# Refining a minibinder against aminoacrylate peracid reductase

The starting design was a helical minibinder of 93 residues, aimed at aminoacrylate peracid reductase. Every structure and binding outcome described here came from a model's predictions, with no laboratory measurement behind it.

Target sequence: MSRHVISTPGAPAAIGPYSQAIRTGDTLWMSGQIPLDPLSMQIVDGGIDAQAERVFGNMRAVIAAAGGSLDDIVKLSILLVDLGDFAKVNEIMSAHFRQPYPARSTYQVAALPRGARIEVEAIAVLKPSAGATPAQTGWRETFDQTKGQ

Starting binder: MGSRRDRRTLRRLIRAYRRALRLARRYGATAHIRTLVMAIATRIRQVILAFQGKSDWTLATVRRALRTIRALLRLLFRAIRKQKRRVRRRRRR

A model of the two together, with the target as the first chain:
């Protein structure tokens, strides 16, 4: 089974035994995102509004690195420390996603890492051309020439 | 092309990172310092893989990662300076 690691500096660095995402065939398995700023590695200031925006922004960066968009997400799970935030999260999600909407679960958890108020994990199904980016072909050829040895 | 300059940049950043690690060991690593250390290490590994042709990163992505490493290092040194002042204040009594 071939597994391709997806990574981007546009999303928070993986600081543990996990990848930002793994692609197998056309399926993209995305790690849950909390509202870390990719540059500071701190939870963003503000309430649930700012945190949800950051999470969807981090997800967008990861899936873009795999050649997709949020429109390719088929299933996501929204983890909240307080279900009272549900309506606000729906509002923000509706601004980031278009119909048809992904399948979804939303539920309350006892805690999230770093005191985050929201975490979202997702599964996407990418179009065949989304995984074969021009950047991969051009960069690999250039690096191979300058790799040394 | 820009690969030679980019490799030189990474070497300078790695040297700065090693200096920060020595200081963090000396003054103690807070949770925030540890997070920054791990984030920088992750980015360095990713750039190295890209230089080896073992990733899908574009040249633009590599350069963004180098800028990210630099920004994280500035935050790490700031966090270390804050910790150093805290330790020295305790020693003065």

The binder sat against the target's loops. Its second helix reached target Pro9, Ala11, Ala13 to Ile15, Met41, Gln42 and Arg114, and its third lay along target Pro9, Leu39 and Ser40. Between these helices, binder Trp57 hydrogen-bonded to target Ser7. Several binder residues also met Gln136, Trp139 and Phe143 near the target's C-terminus.

Each step mutated the parent sequence, meaning the best design so far, and was judged against it. Mutated positions always belong to the binder.

## Step 1: Positions 35 and 64

Mutating threonine 35 to isoleucine and arginine 64 to leucine gave an expected stronger binder. Thr35 had touched target Met41 and Arg114, hydrogen-bonding to the latter. Ile35 lost that bond but kept both neighbours and added target Ile15, plausibly because a larger nonpolar side chain suits this greasy patch. Leu64 rested on target Pro9, as the arginine had.

The binder shifted, and its Ala50, Phe51 and Leu59 lost their packing against target Trp139 and Phe143. Both mutations entered the parent sequence, with their separate contributions unknown.

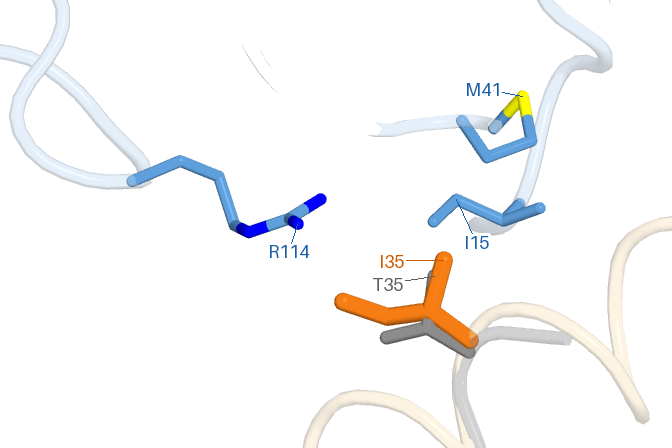
Threonine 35 to isoleucine beside target Ile15, Met41 and Arg114, with the old side chain gray, the new one orange and target residues blue. The close-ups each come from a single predicted structure, whose polar contacts are dashed; the description keeps to bonds found in a majority of the models.

## Step 2: Positions 60 and 67

Alanine 60 to isoleucine with arginine 67 to serine was predicted to be severely damaging. The model could no longer place the binder reliably, and the pair was dropped. Neither original residue had held a steady target contact, so the contacts offer no explanation. Both new residues favor helices less than those they replaced, which may have unsettled the third helix.

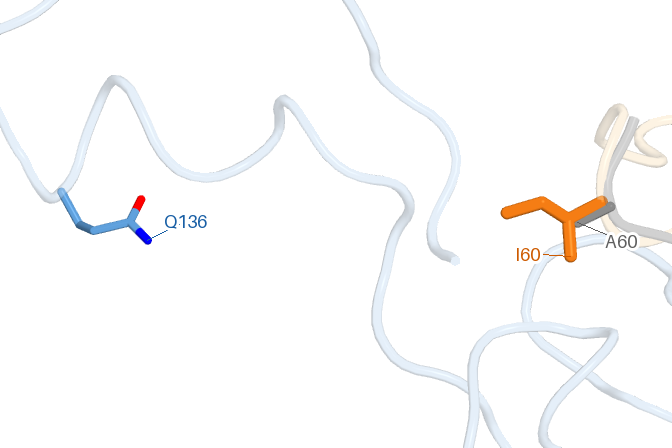
Alanine 60 to isoleucine, shown with target Gln136.

## Step 3: Positions 57 and 64

With tryptophan 57 changed to glutamate and leucine 64 to methionine, the design was far less likely to bind, by the model, and was discarded without a dependable docked structure. Trp57 had covered target Ser7 and Pro9 and hydrogen-bonded to both the backbone and side chain of Ser7. A small, charged glutamate would struggle to replace that broad ring. Leu64 had also leaned on Pro9, so either mutation could have been responsible.

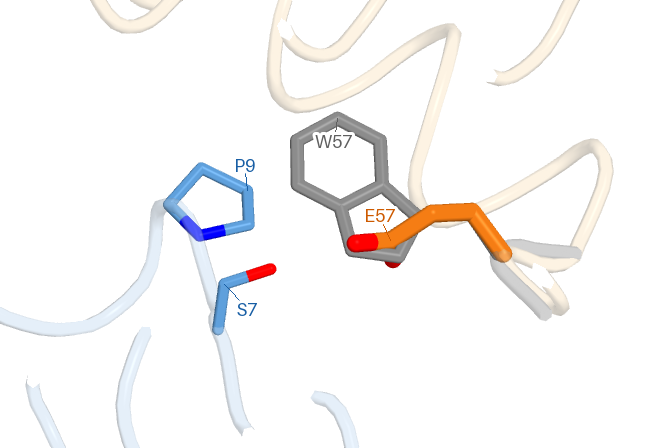
Tryptophan 57 to glutamate, overlaid on the parent's pose near target Ser7 and Pro9.

## Step 4: Positions 42 and 67

Threonine 42 to methionine and arginine 67 to lysine produced a much weaker predicted binder. Its position on the target was uncertain, and the parent sequence stood. Thr42 had nestled against target Ala13 and hydrogen-bonded to the backbone of Ala14, whereas methionine is longer and has no hydroxyl. That is a plausible cause, although Arg67, despite lacking steady contacts, had now been replaced in two heavy predicted losses.

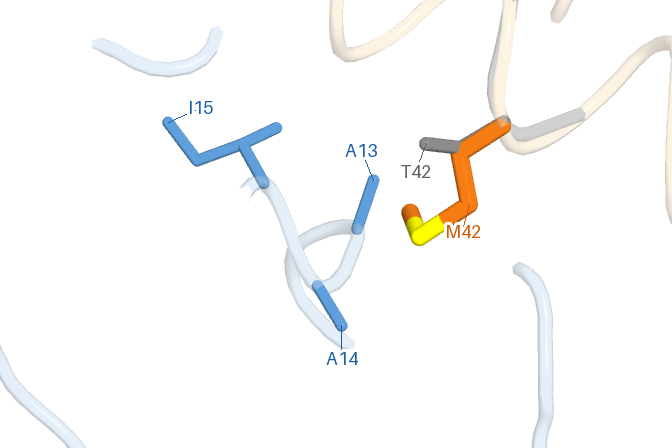
Threonine 42 to methionine, overlaid on the parent's pose near target Ala13, Ala14 and Ile15.

## Step 5: Positions 43 and 60

Changing arginine 43 to phenylalanine and alanine 60 to lysine sharply lowered the modelled chance of binding. Arg43 had lain against target Pro9 and Ala13 while hydrogen-bonding to the backbone of Pro9 and Ala11. Arginine can donate bonds to several backbone carbonyls at once, which phenylalanine cannot do. Ala60 had no lasting contact to lose, but with no trustworthy complex to inspect, its mutation could not be cleared. Neither was kept.

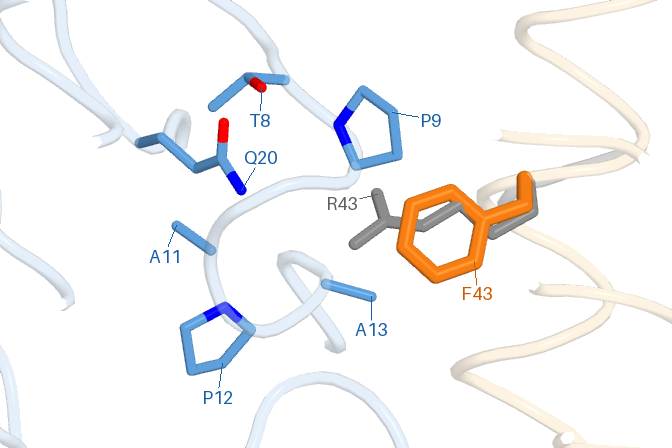
Arginine 43 to phenylalanine, overlaid on the parent's pose near target Pro9, Ala11 and Ala13.

## Step 6: Positions 39 and 64

The model judged alanine 39 to isoleucine plus leucine 64 to methionine highly damaging, and found no convincing way to dock the variant. Ala39 had sat against target Met41, where a branched side chain might not fit. However, Met64, replacing the leucine on target Pro9, had also been present in step 3 and could have contributed both times. The parent sequence was retained.

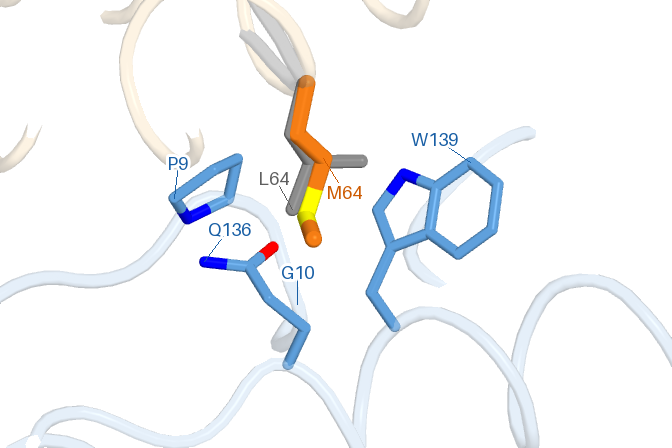
Leucine 64 to methionine, overlaid on the parent's pose near target Pro9, Gly10, Gln136 and Trp139.

## Step 7: Positions 43 and 65

Arginine 43 to alanine, paired with alanine 65 to glycine, was expected to make a far weaker binder. Both original residues had touched target Pro9, and both were shortened. Alanine could not supply the arginine's hydrogen bonds to the target backbone either, which may explain why no reliable complex emerged. The variant was set aside.

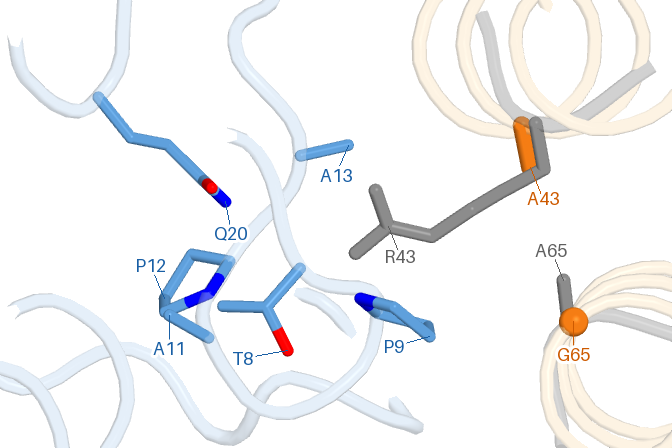
Arginine 43 to alanine and alanine 65 to glycine, overlaid on the parent's pose near target Pro9, Ala11 and Ala13.

## Step 8: Positions 35 and 38

Binding became much less likely, by the model, when isoleucine 35 went to valine and methionine 38 to tyrosine. Both original side chains had pressed against target Ile15, with Ile35 also reaching Met41 and Arg114. Valine resembles the starting threonine in size, so the bulky, rigid tyrosine seems the likelier problem. The docking was too uncertain to confirm this, and both mutations were dropped.

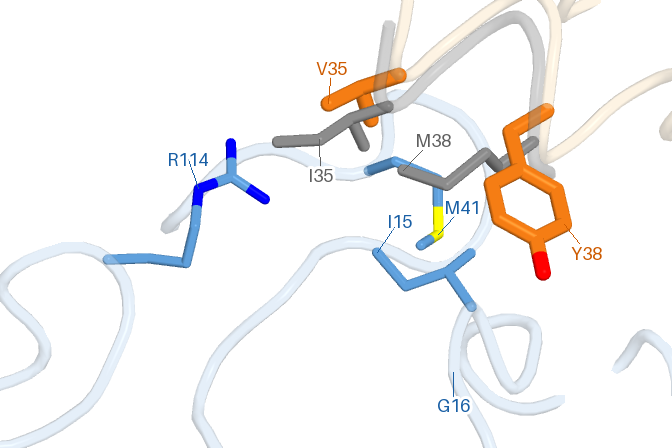
Isoleucine 35 to valine and methionine 38 to tyrosine, with target Ile15, Met41 and Arg114.

## Step 9: Positions 43 and 64

Arginine 43 to lysine and leucine 64 to valine were together predicted to be very damaging, leaving the binder without a credible placement. Lysine preserves the positive charge but lacks the flat, forked tip with which arginine can bridge the target backbone. Valine might also have fallen short of target Pro9, which Leu64 had reached. The parent sequence stayed unchanged.

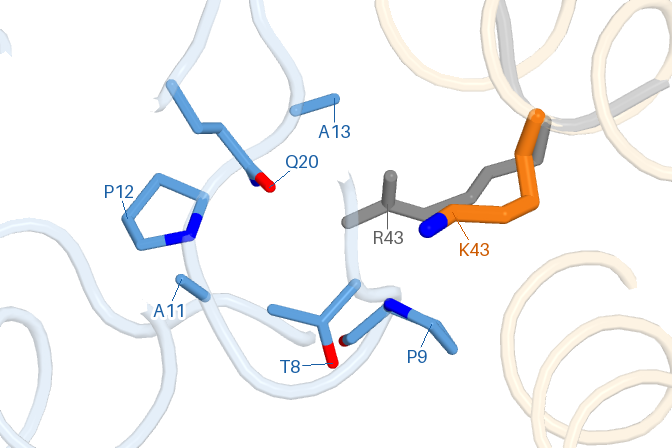
Arginine 43 to lysine, overlaid on the parent's pose near target Pro9, Ala11 and Ala13.

## Step 10: Positions 32 and 65

Histidine 32 to glutamine with alanine 65 to glycine was predicted to be advantageous. Both direct contacts actually faded: Gln32 only grazed target Gln42, and Gly65 only grazed target Pro9, where their predecessors had packed. The binder moved, however, and its Trp57 gained contact with target Thr8, so the benefit may have come from a better overall seating.

Both mutations joined the parent sequence. Since Gly65 was acceptable here, the loss of Arg43 became the stronger suspect in step 7.

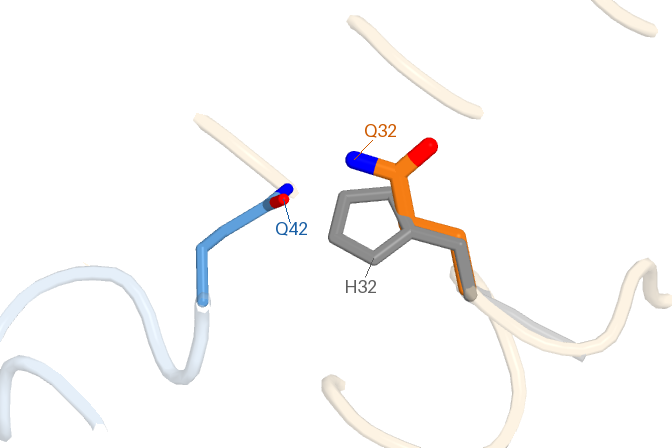
Histidine 32 to glutamine near target Gln42, with the old binder overlaid on the new pose.

## Step 11: Positions 7 and 64

The model tolerated arginine 7 to threonine and leucine 64 to histidine, with little change in predicted binding. Binder Arg7 had made no steady contact, and Thr7 merely brushed target Phe143. His64 still lay on target Pro9, suggesting that this position need not be purely hydrophobic. As the binder shifted, the backbones of its Ala50, Ser55 and Trp57 gained hydrogen bonds to target Arg140. These brought no net advantage, and the variant was not adopted.

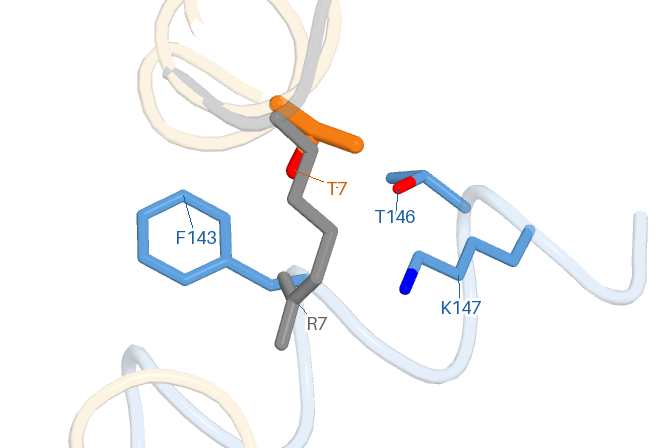
Arginine 7 to threonine near target Phe143, Thr146 and Lys147, with the old binder overlaid on the new pose.

## Step 12: Positions 7 and 71

After arginine 7 was changed to lysine and alanine 71 to glutamine, the design was about as likely to bind as before, by the model. Binder position 7 still had no regular partner, and Gln71 skimmed target Leu39 just as alanine had. A largely unchanged interface fitted the neutral result, and the parent sequence was kept.

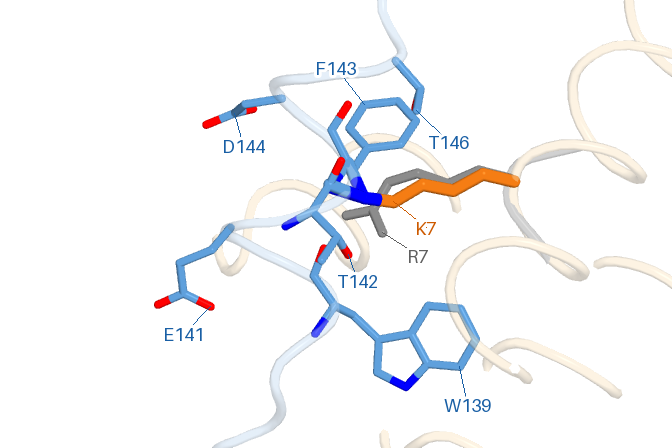
Arginine 7 to lysine near target Trp139 and Phe143, with the old binder overlaid on the new pose.

## Step 13: Positions 46 and 56

Glutamine 46 to leucine and aspartate 56 to histidine yielded a much weaker expected binder. Leu46 settled against target Ser7, which the glutamine had scarcely reached, while neither residue at position 56 held a steady contact. The binder shifted, its Arg43 gaining a hydrogen bond to the backbone of target Pro38 and its Trp57 losing target Thr8. Leucine may have crowded the tryptophan's site, but the contacts hardly account for so large a drop. The pair was rejected.

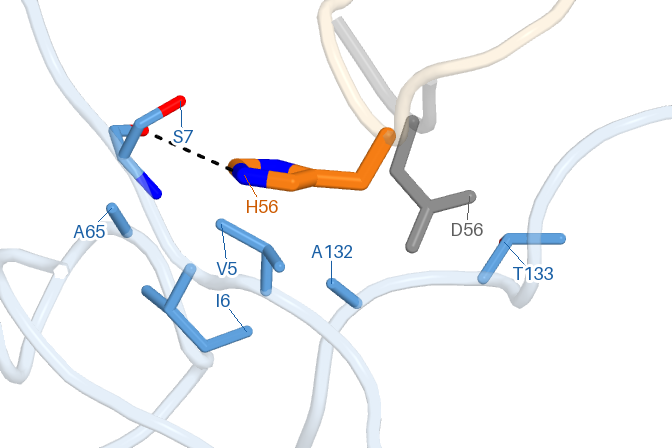
Aspartate 56 to histidine near target Val5, Ile6 and Ser7, with the old binder overlaid on the new pose.

## Step 14: Positions 3 and 43

Serine 3 to proline combined with arginine 43 to glycine was severely damaging in the prediction, which gave no reliable docking. Binder Ser3 had made no steady contact. Arg43 had touched target Pro9 and Ala13 and bonded to the backbone of Ala11, so glycine, with no side chain and a tendency to loosen helices, was the more probable cause. Neither mutation was carried forward.

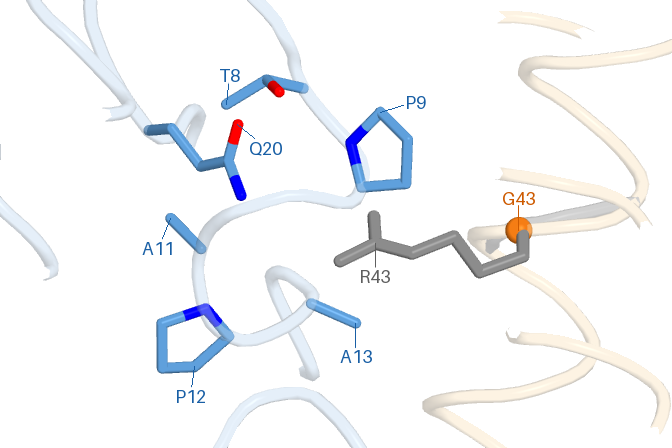
Arginine 43 to glycine, overlaid on the parent's pose near target Pro9, Ala11 and Ala13.

## Step 15: Positions 56 and 75

With aspartate 56 mutated to serine and leucine 75 to histidine, the design was expected to be a much stronger binder. Ser56, like the aspartate, had no steady target contact. His75 kept the leucine's contact with target Ser40, perhaps offering that polar residue a more suitable neighbour.

The clearest changes came elsewhere as the binder resettled. Its Gln32 formed hydrogen bonds to target Arg114 and the backbone of Ser40, and its Ala71 closed onto target Leu39. These may explain the gain, though neither mutation can be credited alone. Both were kept.

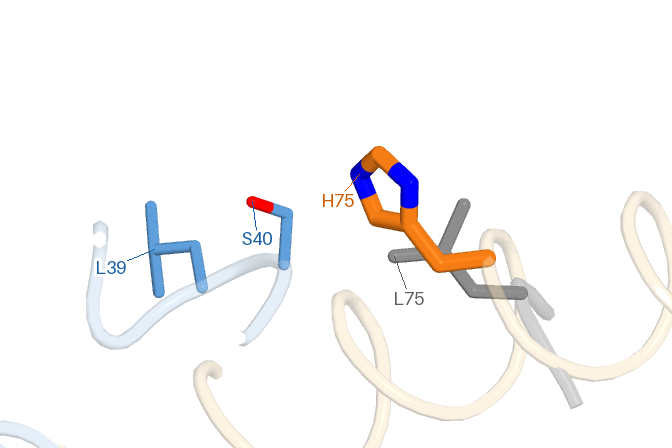
Leucine 75 to histidine beside target Leu39 and Ser40.

## The resulting design

The best design came from step 15 and carried Gln32, Ile35, Ser56, Leu64, Gly65 and His75. It was far more likely to bind than the starting design, by the model, and its interface was predicted with confidence.

Final binder: MGSRRDRRTLRRLIRAYRRALRLARRYGATAQIRILVMAIATRIRQVILAFQGKSSWTLATVRLGLRTIRALLRHLFRAIRKQKRRVRRRRRR

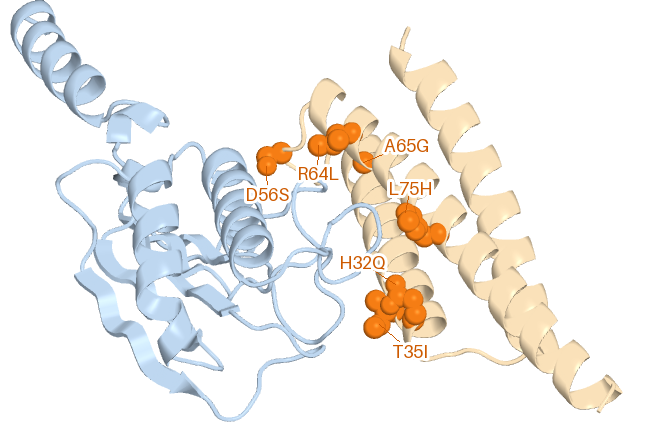
The final complex, with the target pale blue, the binder pale orange and side chains that differ from the start as orange spheres.

## What this target wants from a binder

The predictions favor a close wrap around the target loop from Ser7 to Ile15. In the best design, binder Trp57 supplied a large hydrogen-bonding ring at Ser7 to Pro9, and binder Thr42 offered a small hydroxyl-bearing side chain to Ala14's backbone. Binder Arg43 bonded to the backbone of target Thr8 and Ala11, and every variant replacing it, even with lysine, was predicted to be far weaker. Binder Thr61 and Leu64 covered target Pro9, with histidine also tolerated at 64.

Around target Ile15 and Met41, the model favors nonpolar side chains that fit closely: binder Ile35, Met38 and the small Ala39. Binder Thr68, Ala71 and Leu72 lined target Leu39, while polar Gln32 and His75 met target Ser40, with Gln32 also bonding to Arg114.

The predictions argue against removing Arg43 or Trp57, adding bulk at binder positions 38, 39, 42 or 46, or placing methionine or valine at 64. Binder positions 60 and 67 also deserve caution despite their lack of steady contacts. Each warning rests on paired mutations and so remains an inference. Contacts with the target's C-terminal stretch appeared dispensable, as the model favored a design held by the loops around Pro9 and Ser40.